The target is a YmaF family protein from Bacillales.

Target sequence: MHDHEIEQMKWMGRNVHVHQYSTQTSVNDGHSHTVQGTTSPVKNTMGHVHNYEGTTTFDDGHVHRFSGTTGPPIYSADGTHYHMLTGTTTFNDGHTHQYTGWTGKNVSG

Starting antibody Fv, with heavy (HC) and light (LC) chains each numbered sequentially: VH: QVQLQESGPGLVKPSETLSLTCTVSGGSITNARNLWGWIRQPPGKGLEWIGSIFYYGTTFYNPSLKSRVTISVDTSKNQFSLKMNSMTAADTAVYYCARDDITYDEELGTPTTTGFDYWGQGTLVTVSS VL: QSALTQPPSVSGAPGQRVAISCTGSSANIGARSLVHWYQQLPRTAPKLLIYGNNKRPSGVPDRFSGSQSGTSASLVITGLQPEDEADYFCQSEIQGLLIQVFGTGTKVTVL

Here is the predicted structure of the unmutated complex.
């Protein structure tokens, strides 16, 4: 079996998926930011998690970086699932922000 | 059918560390929708949330207590635990463990909890020399 | 992280209606965080009485009802009965942070 065919089978036959997310941070120093982006792609195995990273929206004249790992999947009745995001941004402009949110549903790609 | 039971010493000396364990039976602690919480009540007074934990280690703490509280989980024993450092007489209270659920609020787009639906019977911890 | 404010006590005769207020802030109830209510009988653990502002768990009589408006919530007991004599606590959370806040508690006395 040629390597190209194996890679195509992996893409075509695998439960590789991502999640989009968008959540507000805590209000610190009088403002908040949006933590948004798309998680790393992962197989849909029992107990899987996703990594995520990015830069917040530009608010109050600055940004923060964020990175983390989601919680395990939470399944809906229709078989789709989502994950919790929790964390703290980098220390920028004299402060950090906390965030807690859900991802959207899984998206195959 | 889920039951929770607190265990640990009933007497702690001032400045020492309280260590309590909650044993969960009739259900698994390994549930991504549950938060496992500690709440205390000084004699004759109100309830104070200490903190909560997901089975995978993510914690949330009462900001007024955060500097001296650690909540942890042992999934192999179906247990979660509370450690509270630097105990004083003001920490004398009944300590409860309880189960909460997390749900998605589509209108707000944020996680929210639905209240503590199962409680342990509570254990009195007295801080005295 | 101030406690939610409740009256220290309320009282009523059997059959009467009592209401218990629970006042929070723009960070919790005023930000539309849900409110839950607990009944605590003497020397027992609290029991979830109302959740999600106005929903009753199985087994809770319909004479207990809850509501929320602005920065406040209310628990109403109609047809007050002797067994309703207990302490009642509200609870909410700081919106978006999963930080829980209990009320100061209200003793209900049945005359």
């Amino acid at each position: 079996m040629h390597d190209h065919e194996i890679e195509q089978m992996k893409w075509m036959g695998r439960n590789v998926h991502v999640h989009q997310y968008s959540t507000q941070t805590s209000v610190n120093d009088g403002h908040s930011h949006t933590v948004q982006g798309t998680t790393s792609p992962v197989k849909n195995t029992m107990g899987h998690v996703h990594n995520y990273e990015g830069t917040t929206t530009f608010d109050d004249g600055h940004v923060h970086r964020f990175s983390g790992t989601t919680g395990p999947p939470i399944y809906s009745a229709d078989g789709t699932h989502y994950h919790m995001l929790t964390g703290t941004t980098t220390f920028n402009d004299g402060h950090t922000h906390q965030y807690t949110g859900w991802t959207g549903k899984n998206v195959s790609g | 059918q889920v039951q929770l039971q607190e265990s640990g010493p009933g007497l702690v000396k001032p400045s020492e560390t309280l260590s309590l364990t909650c044993t969960v039976s009739g259900g698994s602690i390994t549930n991504a929708r549950n938060l496992w919480g500690w709440i205390r009540q000084p004699p004759g007074k109100g309830l104070e949330w200490i903190g909560s934990i997901f089975y995978y280690g993510t914690t949330f703490y009462n900001p007024s207590l955060k500097s001296r509280v650690t909540i942890s989980v042992d999934t192999s024993k179906n247990q979660f635990s509370l450690k509270m450092n630097s105990m004083t007489a003001a920490d004398t209270a009944v300590y409860y463990c309880a189960r909460d659920d997390i749900t998605y609020d589509e209108e707000l787009g944020t996680p929210t909890t639905t209240g503590f639906d199962y409680w342990g019977q509570g254990t009195l911890v007295t801080v005295s020399s | 992280q101030s406690a939610l404010t409740q009256p220290p006590s309320v009282s009523g005769a059997p059959g009467q209606r009592v209401a218990i207020s629970c006042t929070g802030s723009s960070a919790n109830i005023g930000a539309r965080s849900l409110v839950h209510w607990y009944q605590q009988l003497p020397r027992t653990a609290p029991k979830l009485l109302i959740y999600g502002n106005n929903k009753r768990p199985s087994g809770v009589p319909d004479r207990f009802s809850g509501s929320q408006s602005g920065t406040s919530a209310s628990l109403v007991i109609t047809g007050l009965q002797p067994e309703d004599e207990a302490d009642y606590f509200c609870q909410s959370e700081i919106q978006g942070l999963l930080i829980q806040v209990f009320g100061t508690g209200t003793k209900v006395t049945v005359l």

Every structure and binding outcome here is computed rather than measured.

## Candidate 1

We begin with HC T113L, at a CDR-H3 threonine with no stable target contact. The predicted effect is improved engagement relative to the start, so we keep it. Leucine only grazes target Trp102, but the pose shifts: HC Ile102 meets target Tyr82, and HC Tyr104 moves from target Trp102 to Lys105. That rearrangement may explain the gain.

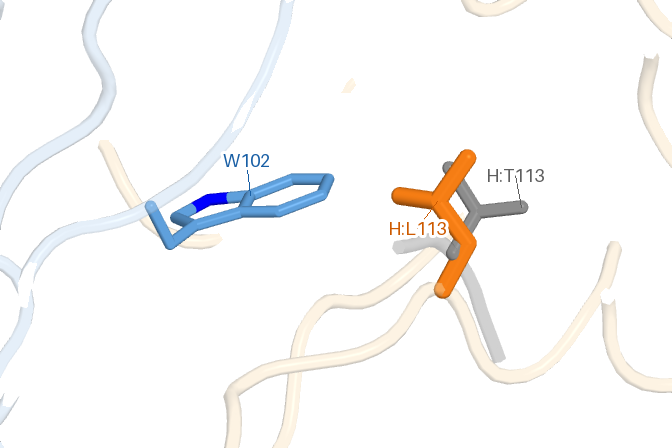
HC T113L beside target Trp102, with the old side chain gray (overlaid on the new pose), the new orange and the target blue. Dashes in these pictures mark polar contacts in a single prediction; the text goes by what most predictions agree on, which may be fewer bonds.

## Candidate 2

Next come HC Y55P and LC Q95L. The tyrosine rests on target Pro72; the glutamine touches target Gln24 and hydrogen-bonds to the Thr25 backbone. Following these mutations, the antibody is predicted to bind far less tightly. Only the Gln24 contact survives, and either loss could be responsible.

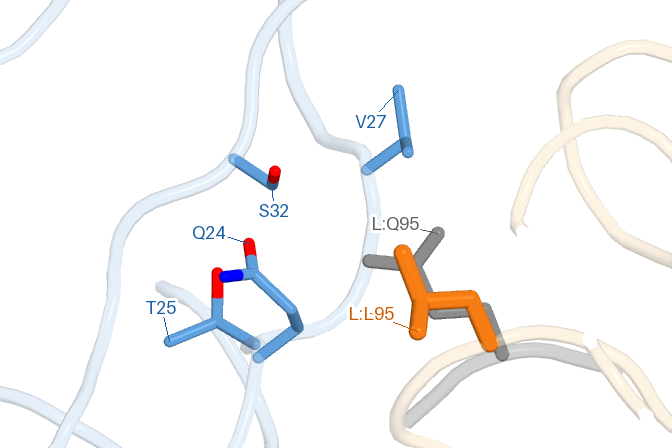
LC Q95L near target Gln24 and Thr25.

## Candidate 3

HC F54L changes a ring lying against target Met84, while HC T112G changes a threonine without a steady partner. Computed against the best design so far, the outcome is positive, and both carry forward. Leucine retains Met84, glycine brushes target Trp102, and LC Gln95 gains a hydrogen bond to target Ser32. Smaller residues may let the loops settle, though we cannot credit either alone.

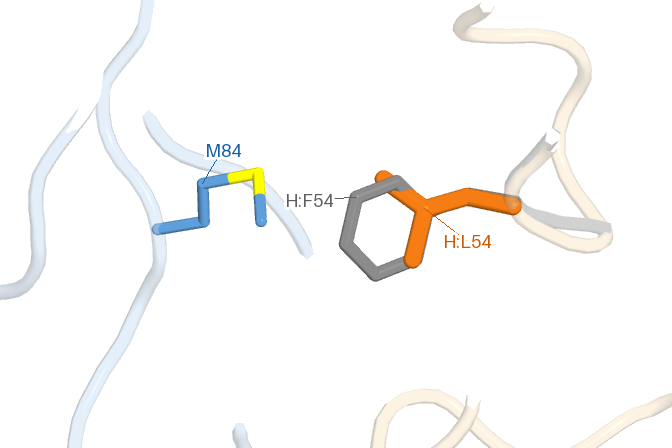
HC F54L beside target Met84.

## Candidate 4

HC P111L replaces a proline touching target Tyr82 and Trp102. So here's the deal: predicted binding is about the same, and proline stays. Leucine adds target Ile74 and a backbone hydrogen bond to Trp102, but neighbouring loop contacts with target Tyr82 and Lys105 disappear, perhaps cancelling the gain.

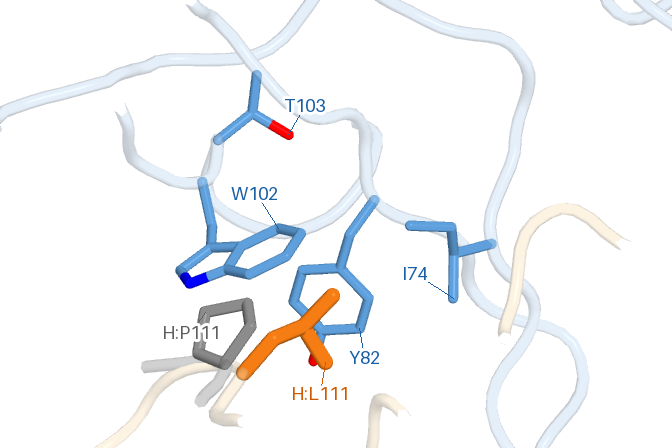
HC P111L among target Ile74, Tyr82 and Trp102.

## Candidate 5

HC F60Q swaps a ring on target Thr100 for an amide. Modelled engagement is reduced relative to the best design so far. Glutamine hardly reaches Thr100, suggesting that this spot prefers a broad nonpolar face.

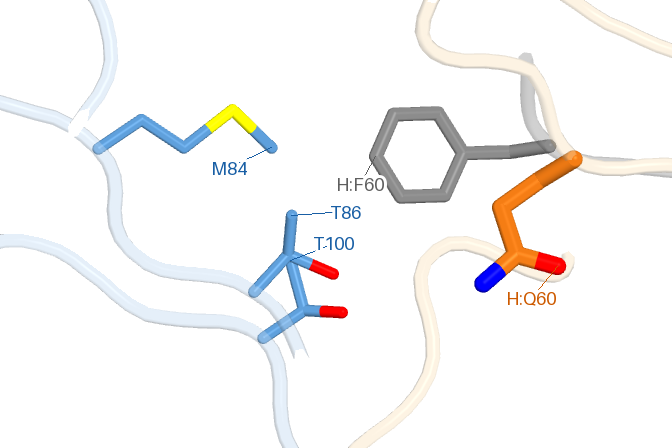
HC F60Q near target Met84, Thr86 and Thr100.

## Candidate 6

HC I102V trims a side chain lying against target Tyr82 and Trp102. Following this mutation, we expect tighter binding, and valine is adopted. It keeps both partners, while HC Ala32 reaches target Pro72 and HC Phe60 reaches target Met84. Removing one carbon probably lets the surfaces sit closer.

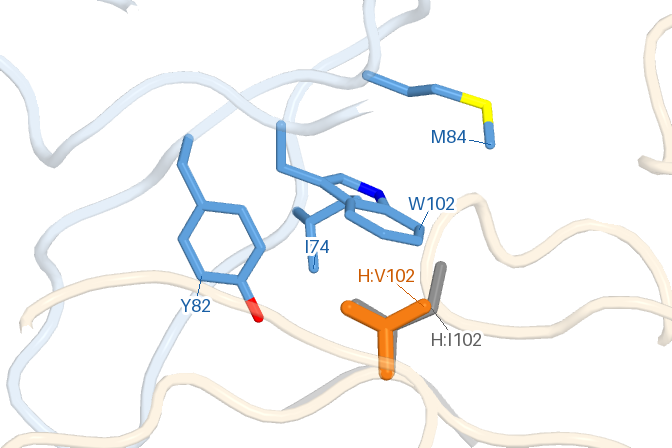
HC I102V beside target Tyr82 and Trp102.

## Candidate 7

HC V102Y puts a ring against those same two target aromatics. Compared with the best design so far, the computed outcome is strongly negative. Tyrosine adds target Ile74 and Met84, but HC Tyr104 leaves target Tyr82, and HC Glu106 loses its salt bridge to target Lys105. The bulk seems to displace the loop.

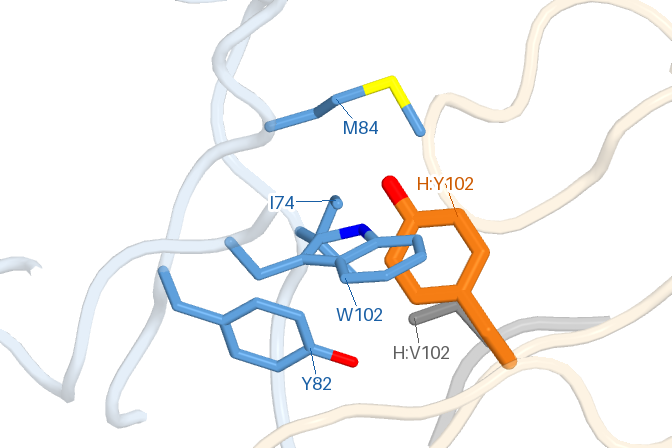
HC V102Y among target Ile74, Tyr82, Met84 and Trp102.

## Candidate 8

LC L97S replaces a CDR-L3 leucine touching target Ser26 and Gln98. Here's how it goes: predicted binding hardly changes, and we retain leucine. Serine merely skims target Thr100, so the lost packing apparently contributes little.

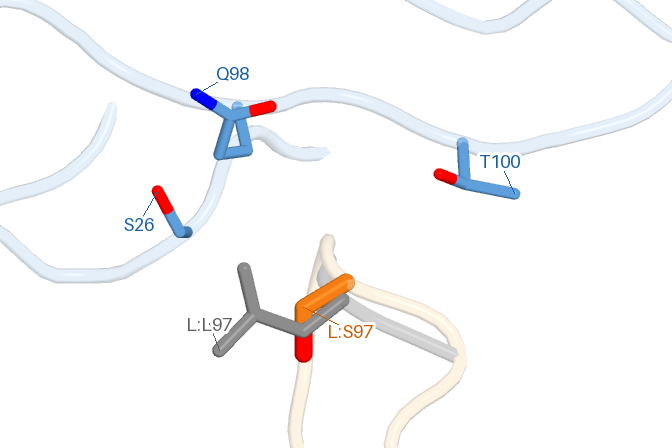
LC L97S near target Ser26, Gln98 and Thr100.

## Candidate 9

HC L54V shortens the leucine on target Met84. Predicted engagement is comparable to the best design so far, which stands. Valine makes only glancing contact, suggesting that close packing from this position is dispensable.

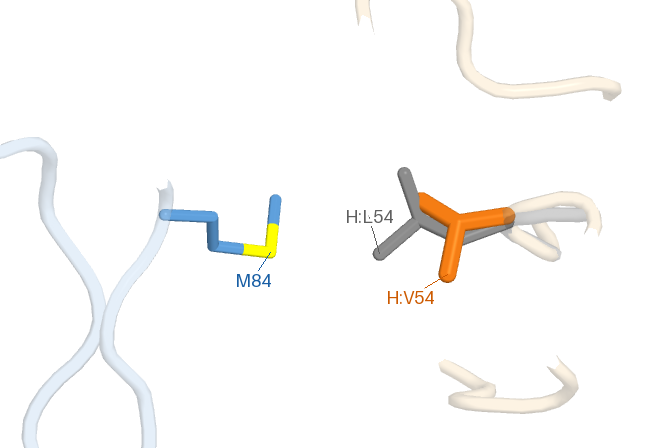
HC L54V beside target Met84.

## Candidate 10

LC Q95Y changes just the glutamine that meets target Gln24 and the Thr25 backbone. With this mutation, the antibody is expected to bind less tightly. Tyrosine preserves the packing but loses the hydrogen bond, which is probably what makes glutamine useful.

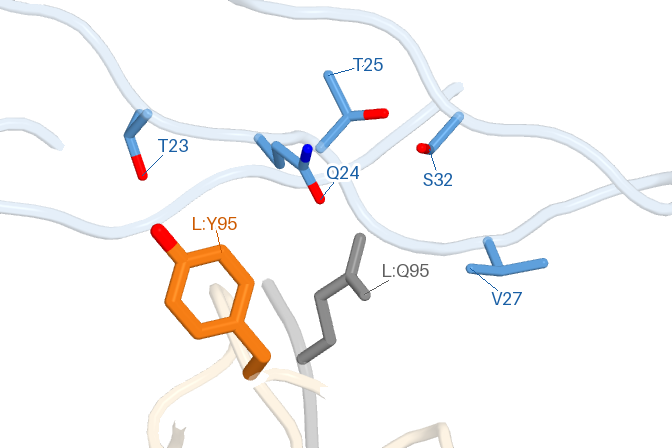
LC Q95Y near target Gln24 and Thr25.

## Candidate 11

HC A32F enlarges a CDR-H1 alanine sitting on target Pro72. The computed result is sharply negative against the best design so far. Phenylalanine only brushes target Pro73 and Ile74, HC Tyr55 loses Pro72, and the salt bridge breaks. There is probably too little room for a ring.

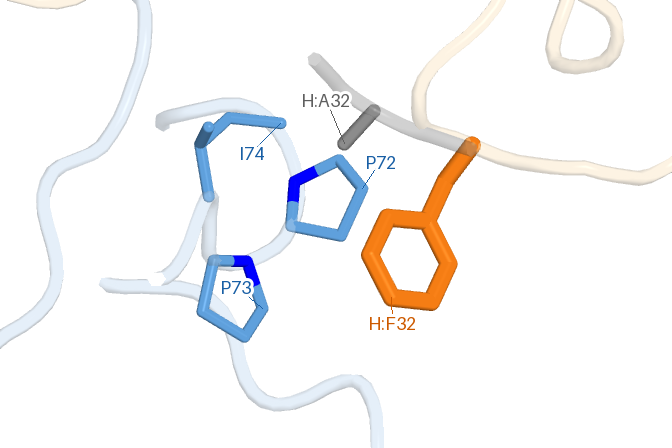
HC A32F near target Pro72, Pro73 and Ile74.

## Candidate 12

HC Y56V and HC L113P alter residues touching target Pro72 and Trp102, respectively. Here's the story with this pair: predicted binding is much worse. Both contacts persist, but HC Val102 trades packing against target Tyr82 for a backbone hydrogen bond, and the salt bridge goes. Proline may distort CDR-H3, although losing the tyrosine could also matter.

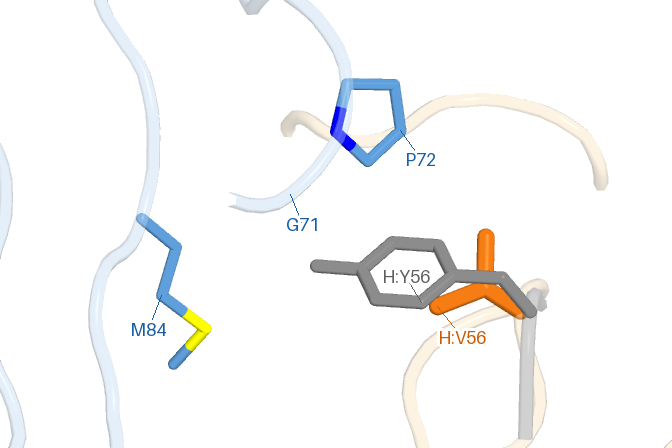
HC Y56V near target Gly71, Pro72 and Met84.

## Candidate 13

HC V102P returns us to the valine against target Tyr82 and Trp102. The modelled effect is weaker engagement than the best design so far. Proline holds only Trp102, and the contacts that arrived with valine vanish, perhaps because proline constrains the backbone.

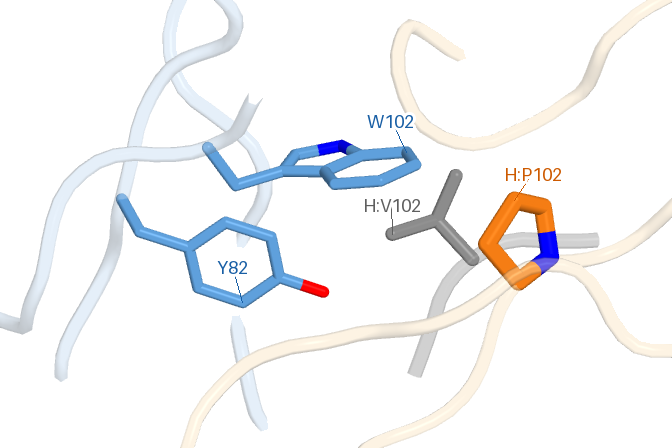
HC V102P beside target Tyr82 and Trp102.

## Candidate 14

HC Y55Q replaces a ring on target Pro72, and HC Y104F removes the hydroxyl from one touching target Tyr82 and Lys105. After both mutations, binding is predicted to be far weaker. Glutamine scarcely meets Pro72, and phenylalanine keeps only Lys105. Thinner packing at either site could explain it.

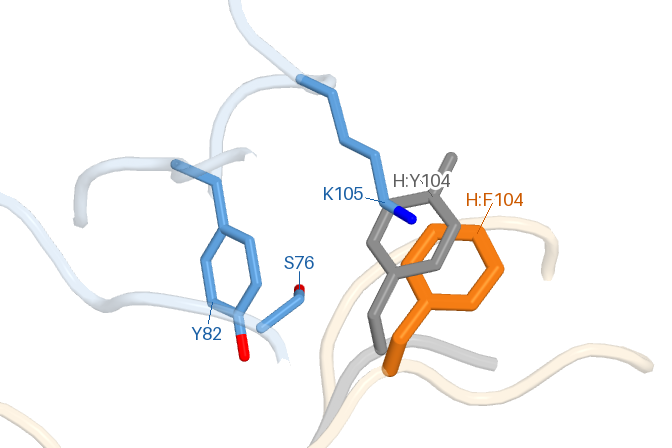
HC Y104F near target Ser76, Tyr82 and Lys105.

## Candidate 15

HC P111V changes the proline on target Tyr82 and Trp102; LC G96Y changes a glycine hydrogen-bonded, backbone to backbone, with target Thr100. Set against the best design so far, the computed outcome is negative. Those contacts remain and tyrosine adds target Gln24, but HC Tyr104 loses target Tyr82 and Lys105. That may be the cost, whichever mutation causes it.

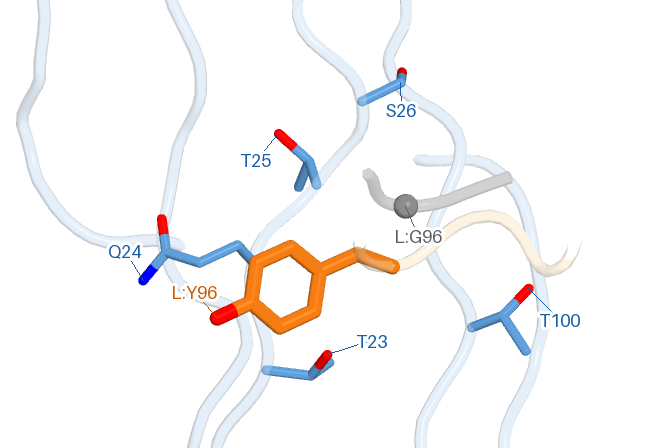
LC G96Y near target Gln24 and Thr100.

## Candidate 16

HC V102D replaces the valine on target Tyr82 and Trp102, while LC Q95L replaces the glutamine bonded to target Thr25. So here's the upshot: this variant is predicted to bind far worse. Aspartate hydrogen-bonds to Tyr82, but sheltering a charge among aromatics is probably costly. Leucine also loses the Thr25 bond, so we cannot separate their effects.

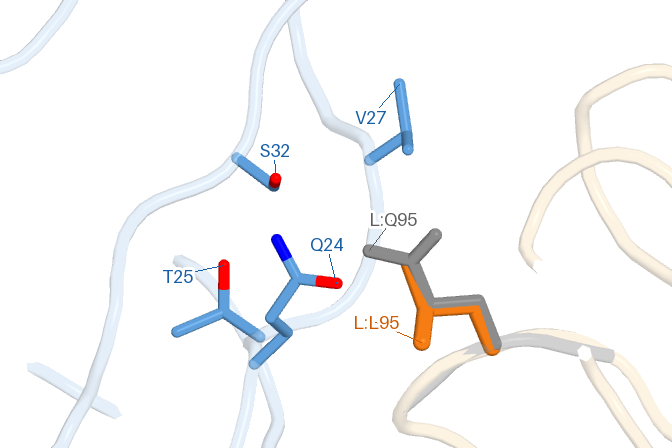
LC Q95L with target Gln24, Thr25, Val27 and Ser32.

## Candidate 17

HC L113I reshapes the leucine on target Trp102, and LC Q95H replaces the glutamine at target Gln24 and Thr25. Predicted engagement falls far below the best design so far. Isoleucine keeps Trp102, whereas histidine loses the hydrogen bond and only grazes Gln24. That points toward histidine, without clearing isoleucine.

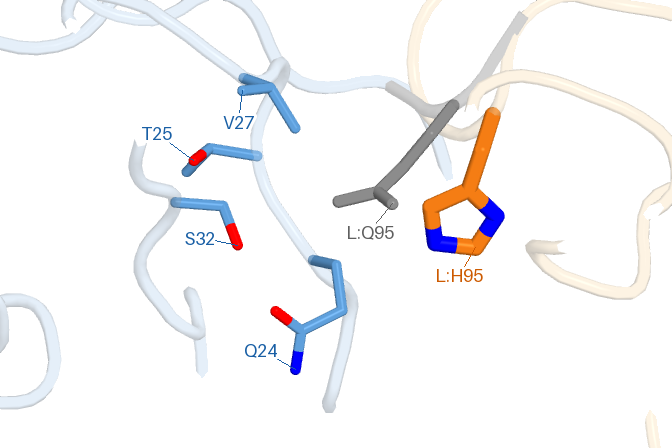
LC Q95H near target Gln24 and Thr25.

## What this target wants

The overall best is candidate 6, carrying HC F54L, I102V, T112G and T113L. It is predicted to bind far better than the start, with a confidently modelled interface.

Its sequence: VH: QVQLQESGPGLVKPSETLSLTCTVSGGSITNARNLWGWIRQPPGKGLEWIGSILYYGTTFYNPSLKSRVTISVDTSKNQFSLKMNSMTAADTAVYYCARDDVTYDEELGTPGLTGFDYWGQGTLVTVSS VL: QSALTQPPSVSGAPGQRVAISCTGSSANIGARSLVHWYQQLPRTAPKLLIYGNNKRPSGVPDRFSGSQSGTSASLVITGLQPEDEADYFCQSEIQGLLIQVFGTGTKVTVL

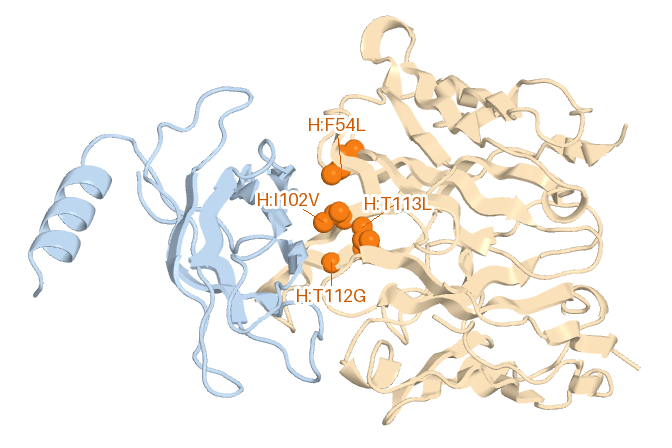
The final complex, with the target pale blue, the binder pale orange and the mutated side chains as orange spheres.

The predictions favor moderately sized nonpolar residues against target Tyr82 and Trp102: HC Val102 and Pro111 meet both, and HC Leu113 meets the tryptophan. Nearby, HC Tyr104 spans target Tyr82 and Lys105, and HC Glu106 pairs with that lysine despite lying near target Asp78.

Around target Pro72, they favor small HC Ala32 and apparently HC Tyr55 and Tyr56, though those rings change only in paired mutations. HC Phe60 covers target Met84 and Thr100. Polar recognition comes from LC Gln95 and Gly96, which bond to the target backbone at Thr25 and Thr100. HC position 54 and LC position 97 look more forgiving.

The predictions argue against bulky rings at HC 32 or 102, proline at HC 102, glutamine at HC 60, and replacing LC Gln95. Above all, they favor side chains that fit without pulling their neighbours off the target.